# Designing a minibinder against Peptidase M15A

The target was Peptidase M15A, C-terminal, and the sequence used may represent a single domain of the protein. Its binding site combined helices bearing hydrophobic side chains, several strands, and loops rich in polar and charged residues. The binder was a helical minibinder of 93 residues.

Target sequence: MQLSEHFSLEEATHSDTATRLGINNQPSPQQLENMKKAAAGMEEVRELLGKAINVNSWIRLPEVNVAVGGSKVSSHMDGWAIDFVCRGFGTPLEVCKAIDAAGIKFDQMIHEFGDKGWTHISFAPALRQQKLTIFRPQNKYAIGLLTQDEYNKAL

Starting binder: SSPFEEAMSPRQREAYVDLMLFLRHVGASERVVFLVAEIDSAGSPGEREEYLRELLGILRRLARVVRRYPKVRERVEVLREAVEEQLAAVRAQ

In silico complex, binder last:
């Protein structure tokens, strides 16, 4: 099932690992509606970046997220948020800065864990344009789209 | 590479890899990735033990919530065994 021109429900919910481990992580009707709207935002991002986007995560299992110390109410649980990389374009920070500079409307965007990490973006309807950065080992959010050096100074 | 992973048997490493792929698939890998990095960079046996105990707690909670995914639950239990062995090794130091 297509969520949009370049994004499918299968890539948002399926992997060889999910099949091998017997995982069926299908969205509710409300989550699917939200995912279709978020996919429209991701099409805008894809057009901007001009390169293939690899989706790392889109839908979560609430009880698993809580078990690892997370929250039941994250944007991933509602279908609004995508963790992705676009290695053909650049690093996660370069992706974040390009999206911000282009004026694409989003709720939250996070530069997560540097060059070997990913970009987190949420298209939730509040559209706060919130921008954050997180690095190991501090594991604290800082305001802004920051390099490692800027992040270390901000903390 | 990772001392945490190098201490594992091939069976335990396979379970660790499978579990990490599952957690990544459902967007829940961040805390475990952080803990493994802290375990590998711990400055003292006490610090390493603290992070290993936290990881063990996560694995115990995961085992309960993944009951309907018996293949995932199996990986959780195998990794829990590896973490318990590493805790015992740290405590023997």
């Amino acid at each position: 099932m297509q969520l949009s021109e370049h994004f499918s429900l299968e890539e948002a919910t399926h992997s060889d690992t999910a099949t091998r481990l017997g995982i069926n992580n299908q969205p509710s009707p409300q989550q699917l509606e939200n995912m279709k709207k978020a996919a429209a935002g991701m099409e805008e991002v894809r057009e901007l970046l001009g390169k293939a986007i690899n989706v790392n995560s889109w839908i979560r299992l609430p009880e698993v997220n809580v078990a690892v110390g997370g929250s039941k109410v994250s944007s991933h649980m509602d279908g609004w948020a995508i963790d992705f990389v676009c290695r053909g374009f650049g690093t996660p920070l370069e992706v974040c800065k390009a999206i911000d500079a282009a004026g694409i409307k989003f709720d939250q965007m996070i530069h997560e864990f540097g060059d070997k990490g990913w970009t987190h973006i949420s298209f939730a309807p509040a559209l706060r344009q919130q921008k954050l950065t997180i690095f190991r080992p501090q594991n604290k959010y800082a305001i802004g789209l920051l390099t490692q050096d800027e992040y270390n100074k901000a903390l | 590479s990772s001392p945490f992973e190098e201490a594992m048997s091939p069976r335990q490493r396979e379970a660790y890899v499978d579990l990490m792929l599952f957690l990544r698939h459902v967007g829940a890998s961040e805390r475990v990735v952080f803990l493994v990095a802290e375990i590998d960079s711990a400055g003292s046996p006490g610090e390493r033990e603290e992070y290993l105990r936290e990881l063990l707690g996560i694995l115990r909670r995961l085992a309960r919530v993944v009951r309907r995914y018996p293949k995932v639950r199996e990986r959780v239990e195998v990794l829990r065994e590896a973490v318990e062995e590493q805790l015992a090794a740290v405590r023997a130091q």

Each design made one or more swaps in the running best and was compared with it. All structures and outcomes were computed rather than measured, with each effect judged by comparing how the predicted interfaces were rated.

## Helix 3 and the loop leading into it

The first design, p.Glu30Leu/p.Val33Glu in binder helix 3, was predicted to be very helpful. Binder Glu30 had rested against target Phe113, close to the like charge of target Glu112, whereas Leu30 lay against target Asn56, Asp83 and Trp118. Binder Val33 had touched target Arg136, but Glu33 found no steady partner in this model. Binder Arg31 also gained contact with target Gly69 and Gly70. Relief of charge repulsion was a plausible cause, although neither swap was tested alone. Both were carried forward.

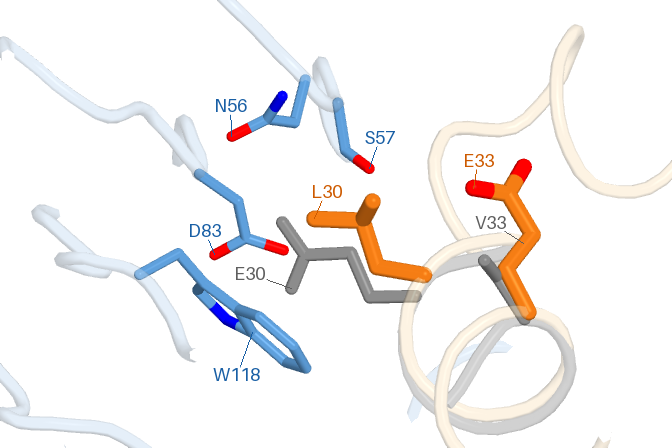
The p.Glu30Leu/p.Val33Glu swaps, with the old binder laid onto the new pose, old side chains in gray, new ones in orange, and target Asn56, Ser57, Asp83 and Trp118 in blue. Only one of the repeated predictions is pictured each time, with dashes for its possible hydrogen bonds; the text follows the consensus of the predictions, so the two can differ.

Further along helix 3, p.Leu35Trp was predicted to be harmful. Leucine had only grazed target Arg136, and the broad tryptophan ring settled against it. The backbone of binder Gly27 gained a hydrogen bond to target Arg60, but binder Val32 lost touch with target Val68. Accommodating the ring may have cost more than its contact returned, and Leu35 stayed.

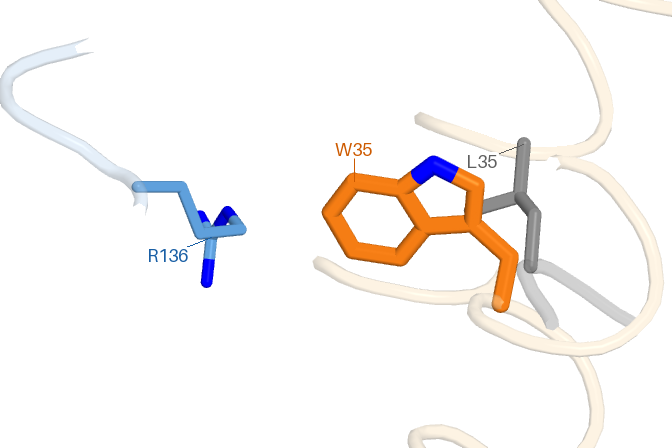
The p.Leu35Trp swap beside target Arg136.

In the loop before helix 3, p.Gly27Gln came out as very helpful in the prediction. Glycine, lacking a side chain, had merely brushed target Ser57, Trp58, Ile59 and Asn65. Glutamine lay along target Arg60 and hydrogen-bonded to the backbone of target Ala81, while its own backbone bonded to target Asn65. Binder Arg24 and Ala28 picked up target Trp118 and Asn65, respectively, although binder Arg31 let go of target Gly69 and Gly70. A flexible side chain with an amide tip seemed able to reach a backbone group that glycine could not. This design became the running best.

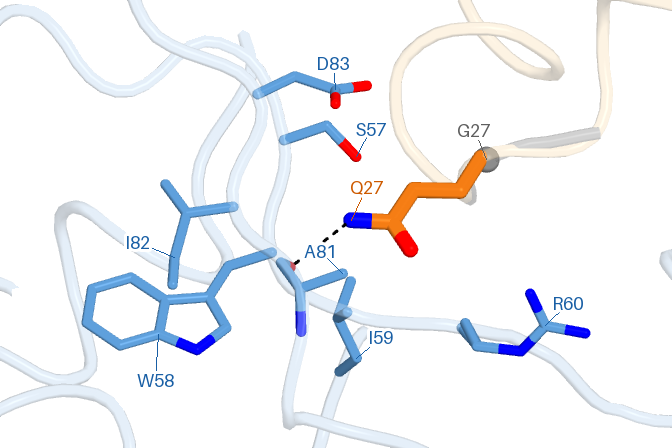
The p.Gly27Gln swap near target Ser57, Arg60 and Ala81, with the old binder laid onto the new pose.

## Helix 4 and the loop beyond it

The prediction for p.Val65Ile, in binder helix 4, was that it would be harmful. Valine had sat against Glu63 and Val64 on a target helix. Isoleucine kept target Glu63 but met target Ala67 in place of Val64, and binder Ala28 parted from target Asn65. This suggested a close fit that even one extra carbon could disturb, and valine was retained.

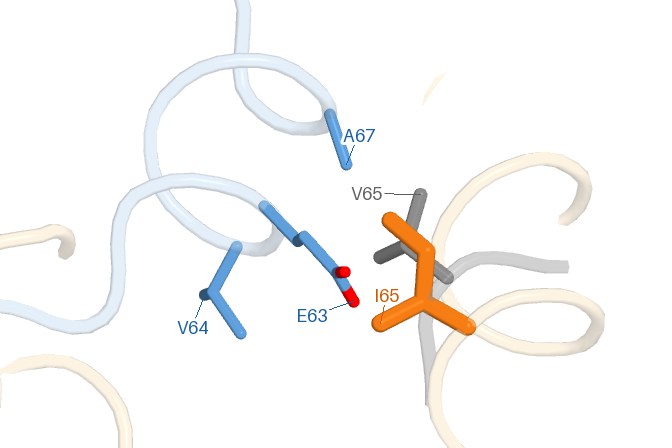
The p.Val65Ile swap with target Glu63, Val64 and Ala67.

In the following loop, p.Tyr69Phe was predicted to be harmless, leaving the design about level with the running best. Both rings touched target Ile23, and phenylalanine also reached target Leu61. Elsewhere, gains such as binder Asp18 meeting target Leu21 came with losses such as binder Arg24 leaving target Trp118. The tyrosine hydroxyl appeared dispensable at this hydrophobic patch, but the swap was not carried forward.

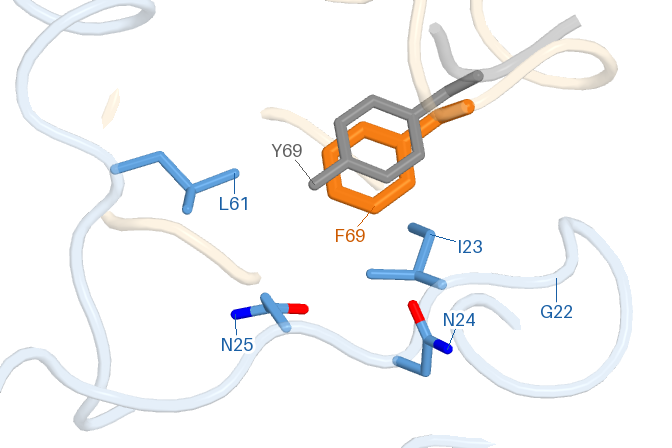
The p.Tyr69Phe swap with target Gly22 to Asn25 and Leu61.

## Polar side chains on helices 2, 3 and 5

Together, p.His25Arg/p.Phe34Arg, in helices 2 and 3, were predicted to be harmful. Binder His25 had hydrogen-bonded to target Asn25 and the backbone of target Thr13. Arginine bonded instead to the target backbone at Glu11, His14 and Asn56. Binder Arg34 kept the contact that phenylalanine had made with target Asn139 and added a bond to its backbone. Other contacts formed nearby, while binder Ala28 lost target Asn65. New hydrogen bonds thus did not ensure a better design. The cost could not be assigned to either swap, and both were dropped.

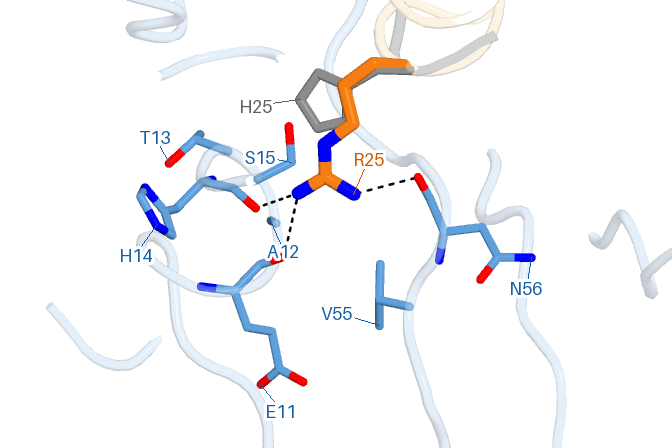
The p.His25Arg swap with target Glu11 to Ser15, Val55 and Asn56.

On helix 5, p.Arg75Val was predicted to be very harmful. Binder Arg75 had leaned on target Leu21 while sitting near the positive charge of target Arg20. Valine removed that possible repulsion, yet the binder could no longer be placed reliably on the target. The long arginine stem may have supplied packing beyond valine's reach, though no trustworthy new contacts were available to confirm this.

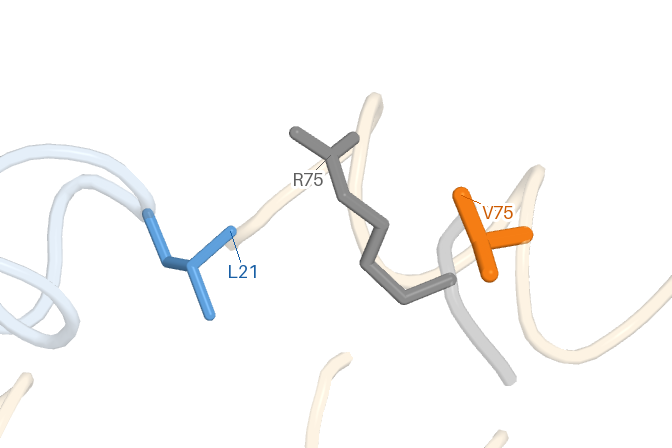
The p.Arg75Val swap beside target Leu21, laid onto the earlier design's pose.

The helix 3 pair p.Glu33Ala/p.Glu38Arg was strongly harmful in the prediction, and the binder's position became uncertain. In the running best, binder Glu33 had by now formed a salt bridge with target Arg136 and bonded through its backbone to target Asn139, while binder Glu38 had no lasting partner. Losing the salt bridge and making the helix more positive near a target arginine could each have contributed, but the design did not separate them.

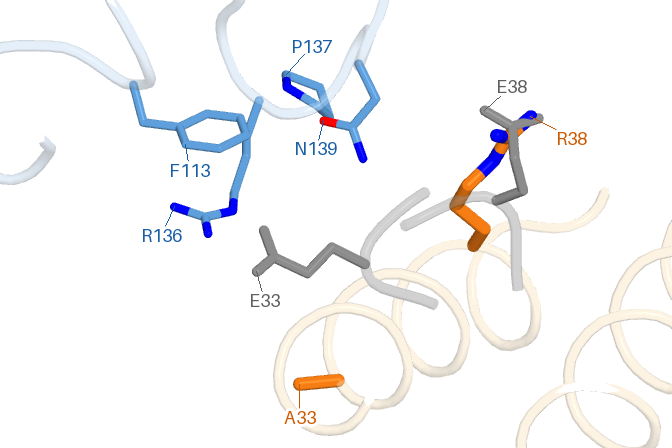
The p.Glu33Ala/p.Glu38Arg swaps on the earlier pose, with target Phe113, Arg136, Pro137 and Asn139.

## Around target Arg60 and the adjoining helix

Back in the binder loop, p.Gln27Tyr was predicted to be severely harmful. Glutamine had reached past target Arg60 to the backbone of target Ala81, and with tyrosine no dependable arrangement of the complex emerged. Tyrosine can also form hydrogen bonds, but its rigid ring probably could not follow the same path.

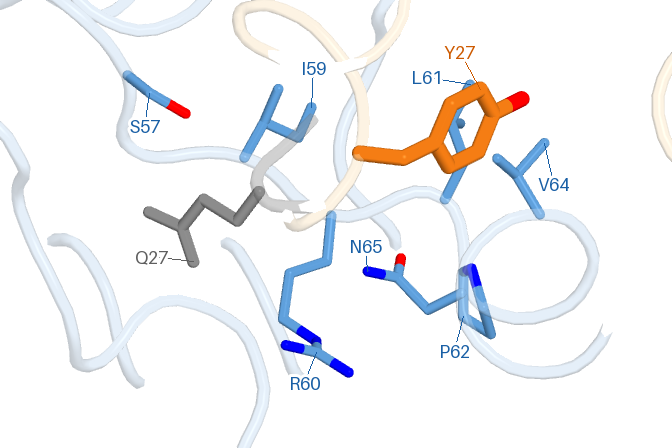
The p.Gln27Tyr swap on the earlier pose, near target Ser57, Ile59, Arg60 and Asn65.

A smaller side chain at that position, p.Gln27Val, gave a very harmful predicted result. The model did not settle on a placement for the binder. Valine is short and has no polar tip, so it presumably could not replace glutamine's bond to target Ala81.

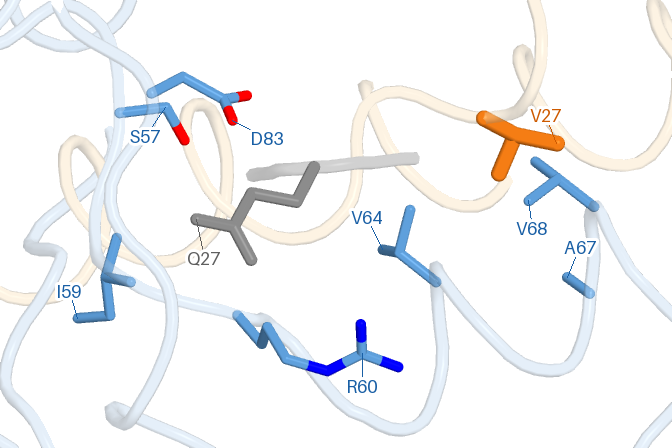
The p.Gln27Val swap on the earlier pose, near target Ser57, Arg60, Val64 and Asp83.

On helix 4, p.Val65Lys was predicted to be highly harmful. Lysine touched target Val68 instead of Glu63 and Val64, and the binder shifted on the target. Binder Phe22 and His25 found new partners, but binder Leu21 left target Thr17, binder Arg24 left target Trp118, and binder His25 lost its bond to target Thr13. No salt bridge with target Glu63 appeared. Alongside the isoleucine result, this pointed to a spot suited to a compact hydrophobic side chain.

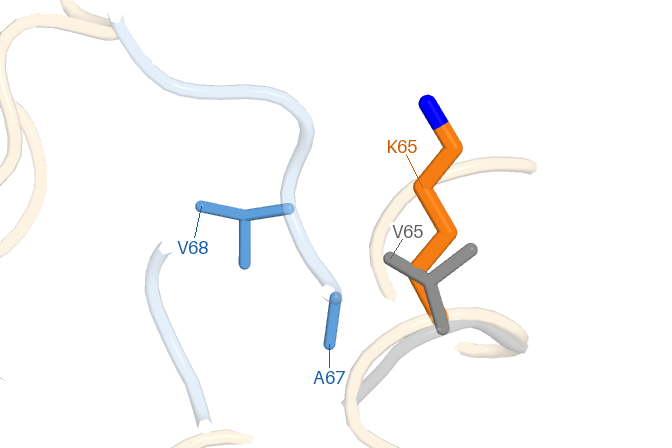
The p.Val65Lys swap with target Ala67 and Val68, the old binder laid onto the new pose.

The loop swap p.Gln27Ile was predicted to be very harmful, and it left the binding geometry unresolved. Isoleucine is close to glutamine in size, but it branches near the backbone and offers target Ala81 no side-chain hydrogen bond. Across the residues tried here, glutamine's combination of reach, flexibility and polarity seemed to matter more than bulk.

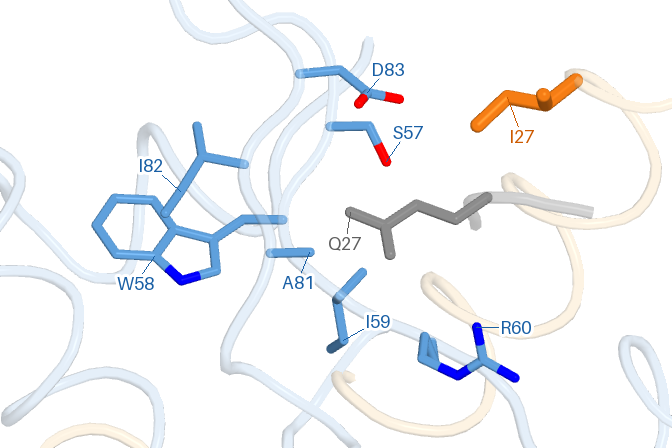
The p.Gln27Ile swap on the earlier pose, with target Ser57 to Arg60 and Ala81 to Asp83.

## Helix 5 and the flanks of the interface

Combining p.Arg61Glu/p.Arg75Val, in helices 4 and 5, was strongly harmful by prediction. Binder Arg61 had rested on target Ala67 and bonded to its backbone, and binder Arg75 had touched target Leu21. The variant could not be positioned with confidence. Because p.Arg75Val had already done this alone, the design revealed little about position 61.

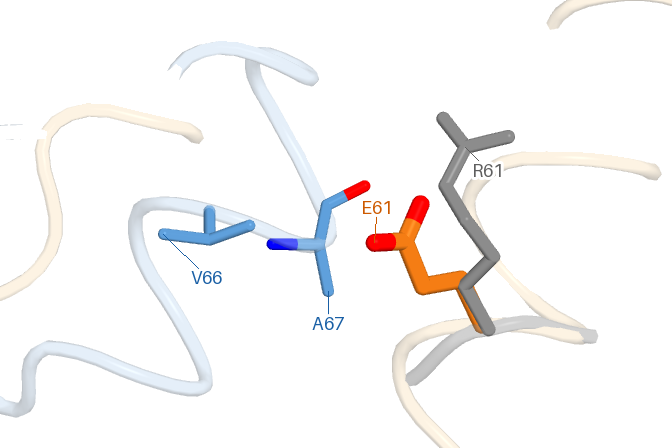
The p.Arg61Glu swap on the earlier pose, beside target Val66 and Ala67.

The design p.Glu33Val/p.Lys71Glu, in helices 3 and 5, was predicted to be very harmful. It removed the acid that paired with target Arg136 and reversed the charge of a side chain lying on target Leu21, and no reliable complex resulted. Either swap could have been responsible. Valine had occupied position 33 in the starting binder, which argued for caution in blaming the lost salt bridge alone.

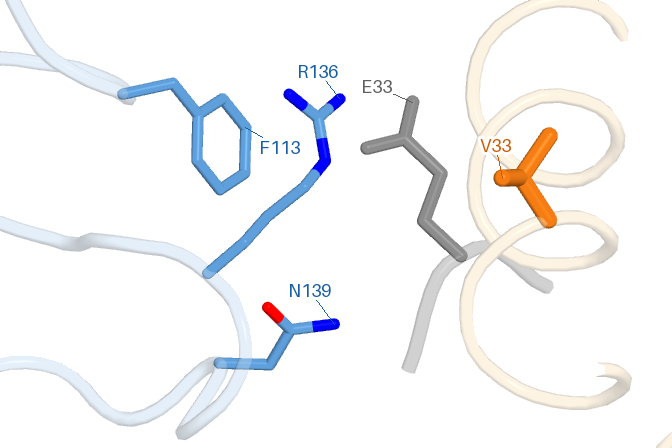
The p.Glu33Val swap on the earlier pose, with target Phe113, Arg136 and Asn139.

Within helix 5, p.Val72Leu was predicted to be helpful. Valine had touched target Leu21 and Ile23, whereas leucine rested on Ile23 alone, and binder His25 gained contact with target Ile59. The longer hydrophobic side chain may have seated the binder more comfortably, although the contacts did not clearly explain the gain. The swap was kept.

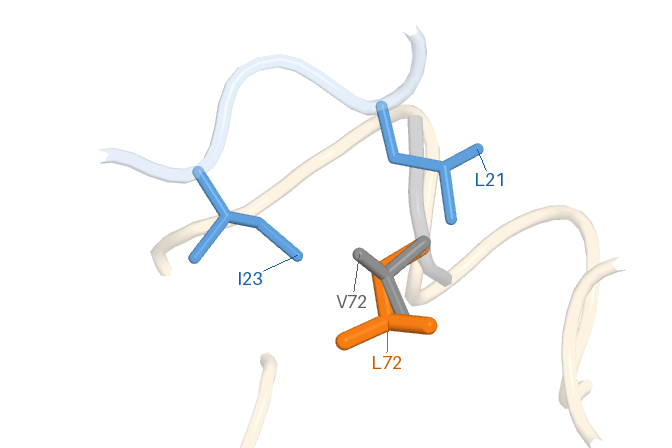
The p.Val72Leu swap with target Leu21 and Ile23.

## The whole interface

The best design overall carried p.Gly27Gln/p.Glu30Leu/p.Val33Glu/p.Val72Leu. It was predicted to be far better than the starting binder, and its interface was modelled with confidence.

Final binder: SSPFEEAMSPRQREAYVDLMLFLRHVQASLRVEFLVAEIDSAGSPGEREEYLRELLGILRRLARVVRRYPKLRERVEVLREAVEEQLAAVRAQ

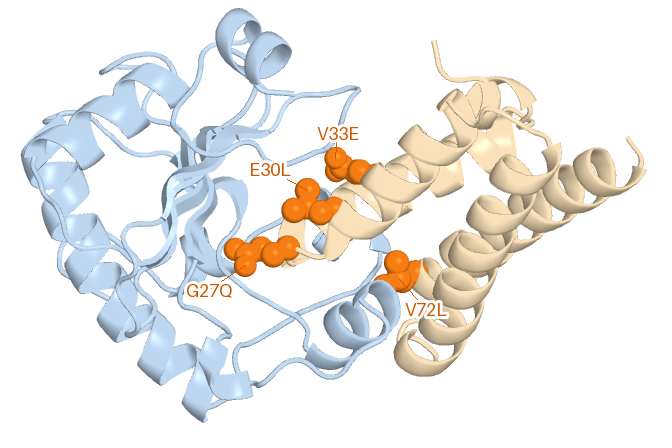
The final complex, with the target in pale blue, the binder in pale orange, and side chains that differ from the start as orange spheres.

The predictions favored glutamine at binder position 27, lying along target Arg60 and bonding to the backbone of target Ala81. On helix 3, they favored hydrophobic Leu30 and acidic Glu33 as a pair, which ended up at target Phe113 and Arg136, respectively. They also preferred compact valine at binder position 65 against target Glu63 and Val64, leucine at 72 against target Ile23, and long-stemmed arginine at 75 against target Leu21. Either tyrosine or phenylalanine served at binder position 69. Helix 2 supplied His25 at target Thr13 and a salt bridge from Asp18 to target Arg20, though neither was tested alone.

The changes to avoid, according to the predictions, were aromatic or branched hydrophobic residues at binder position 27, larger or charged residues at 65, tryptophan at 35 and valine at 75. With less certainty about the individual swaps, they also weighed against paired arginines at 25 and 34, an acid at 30 near target Glu112, and combinations that removed the acid at 33.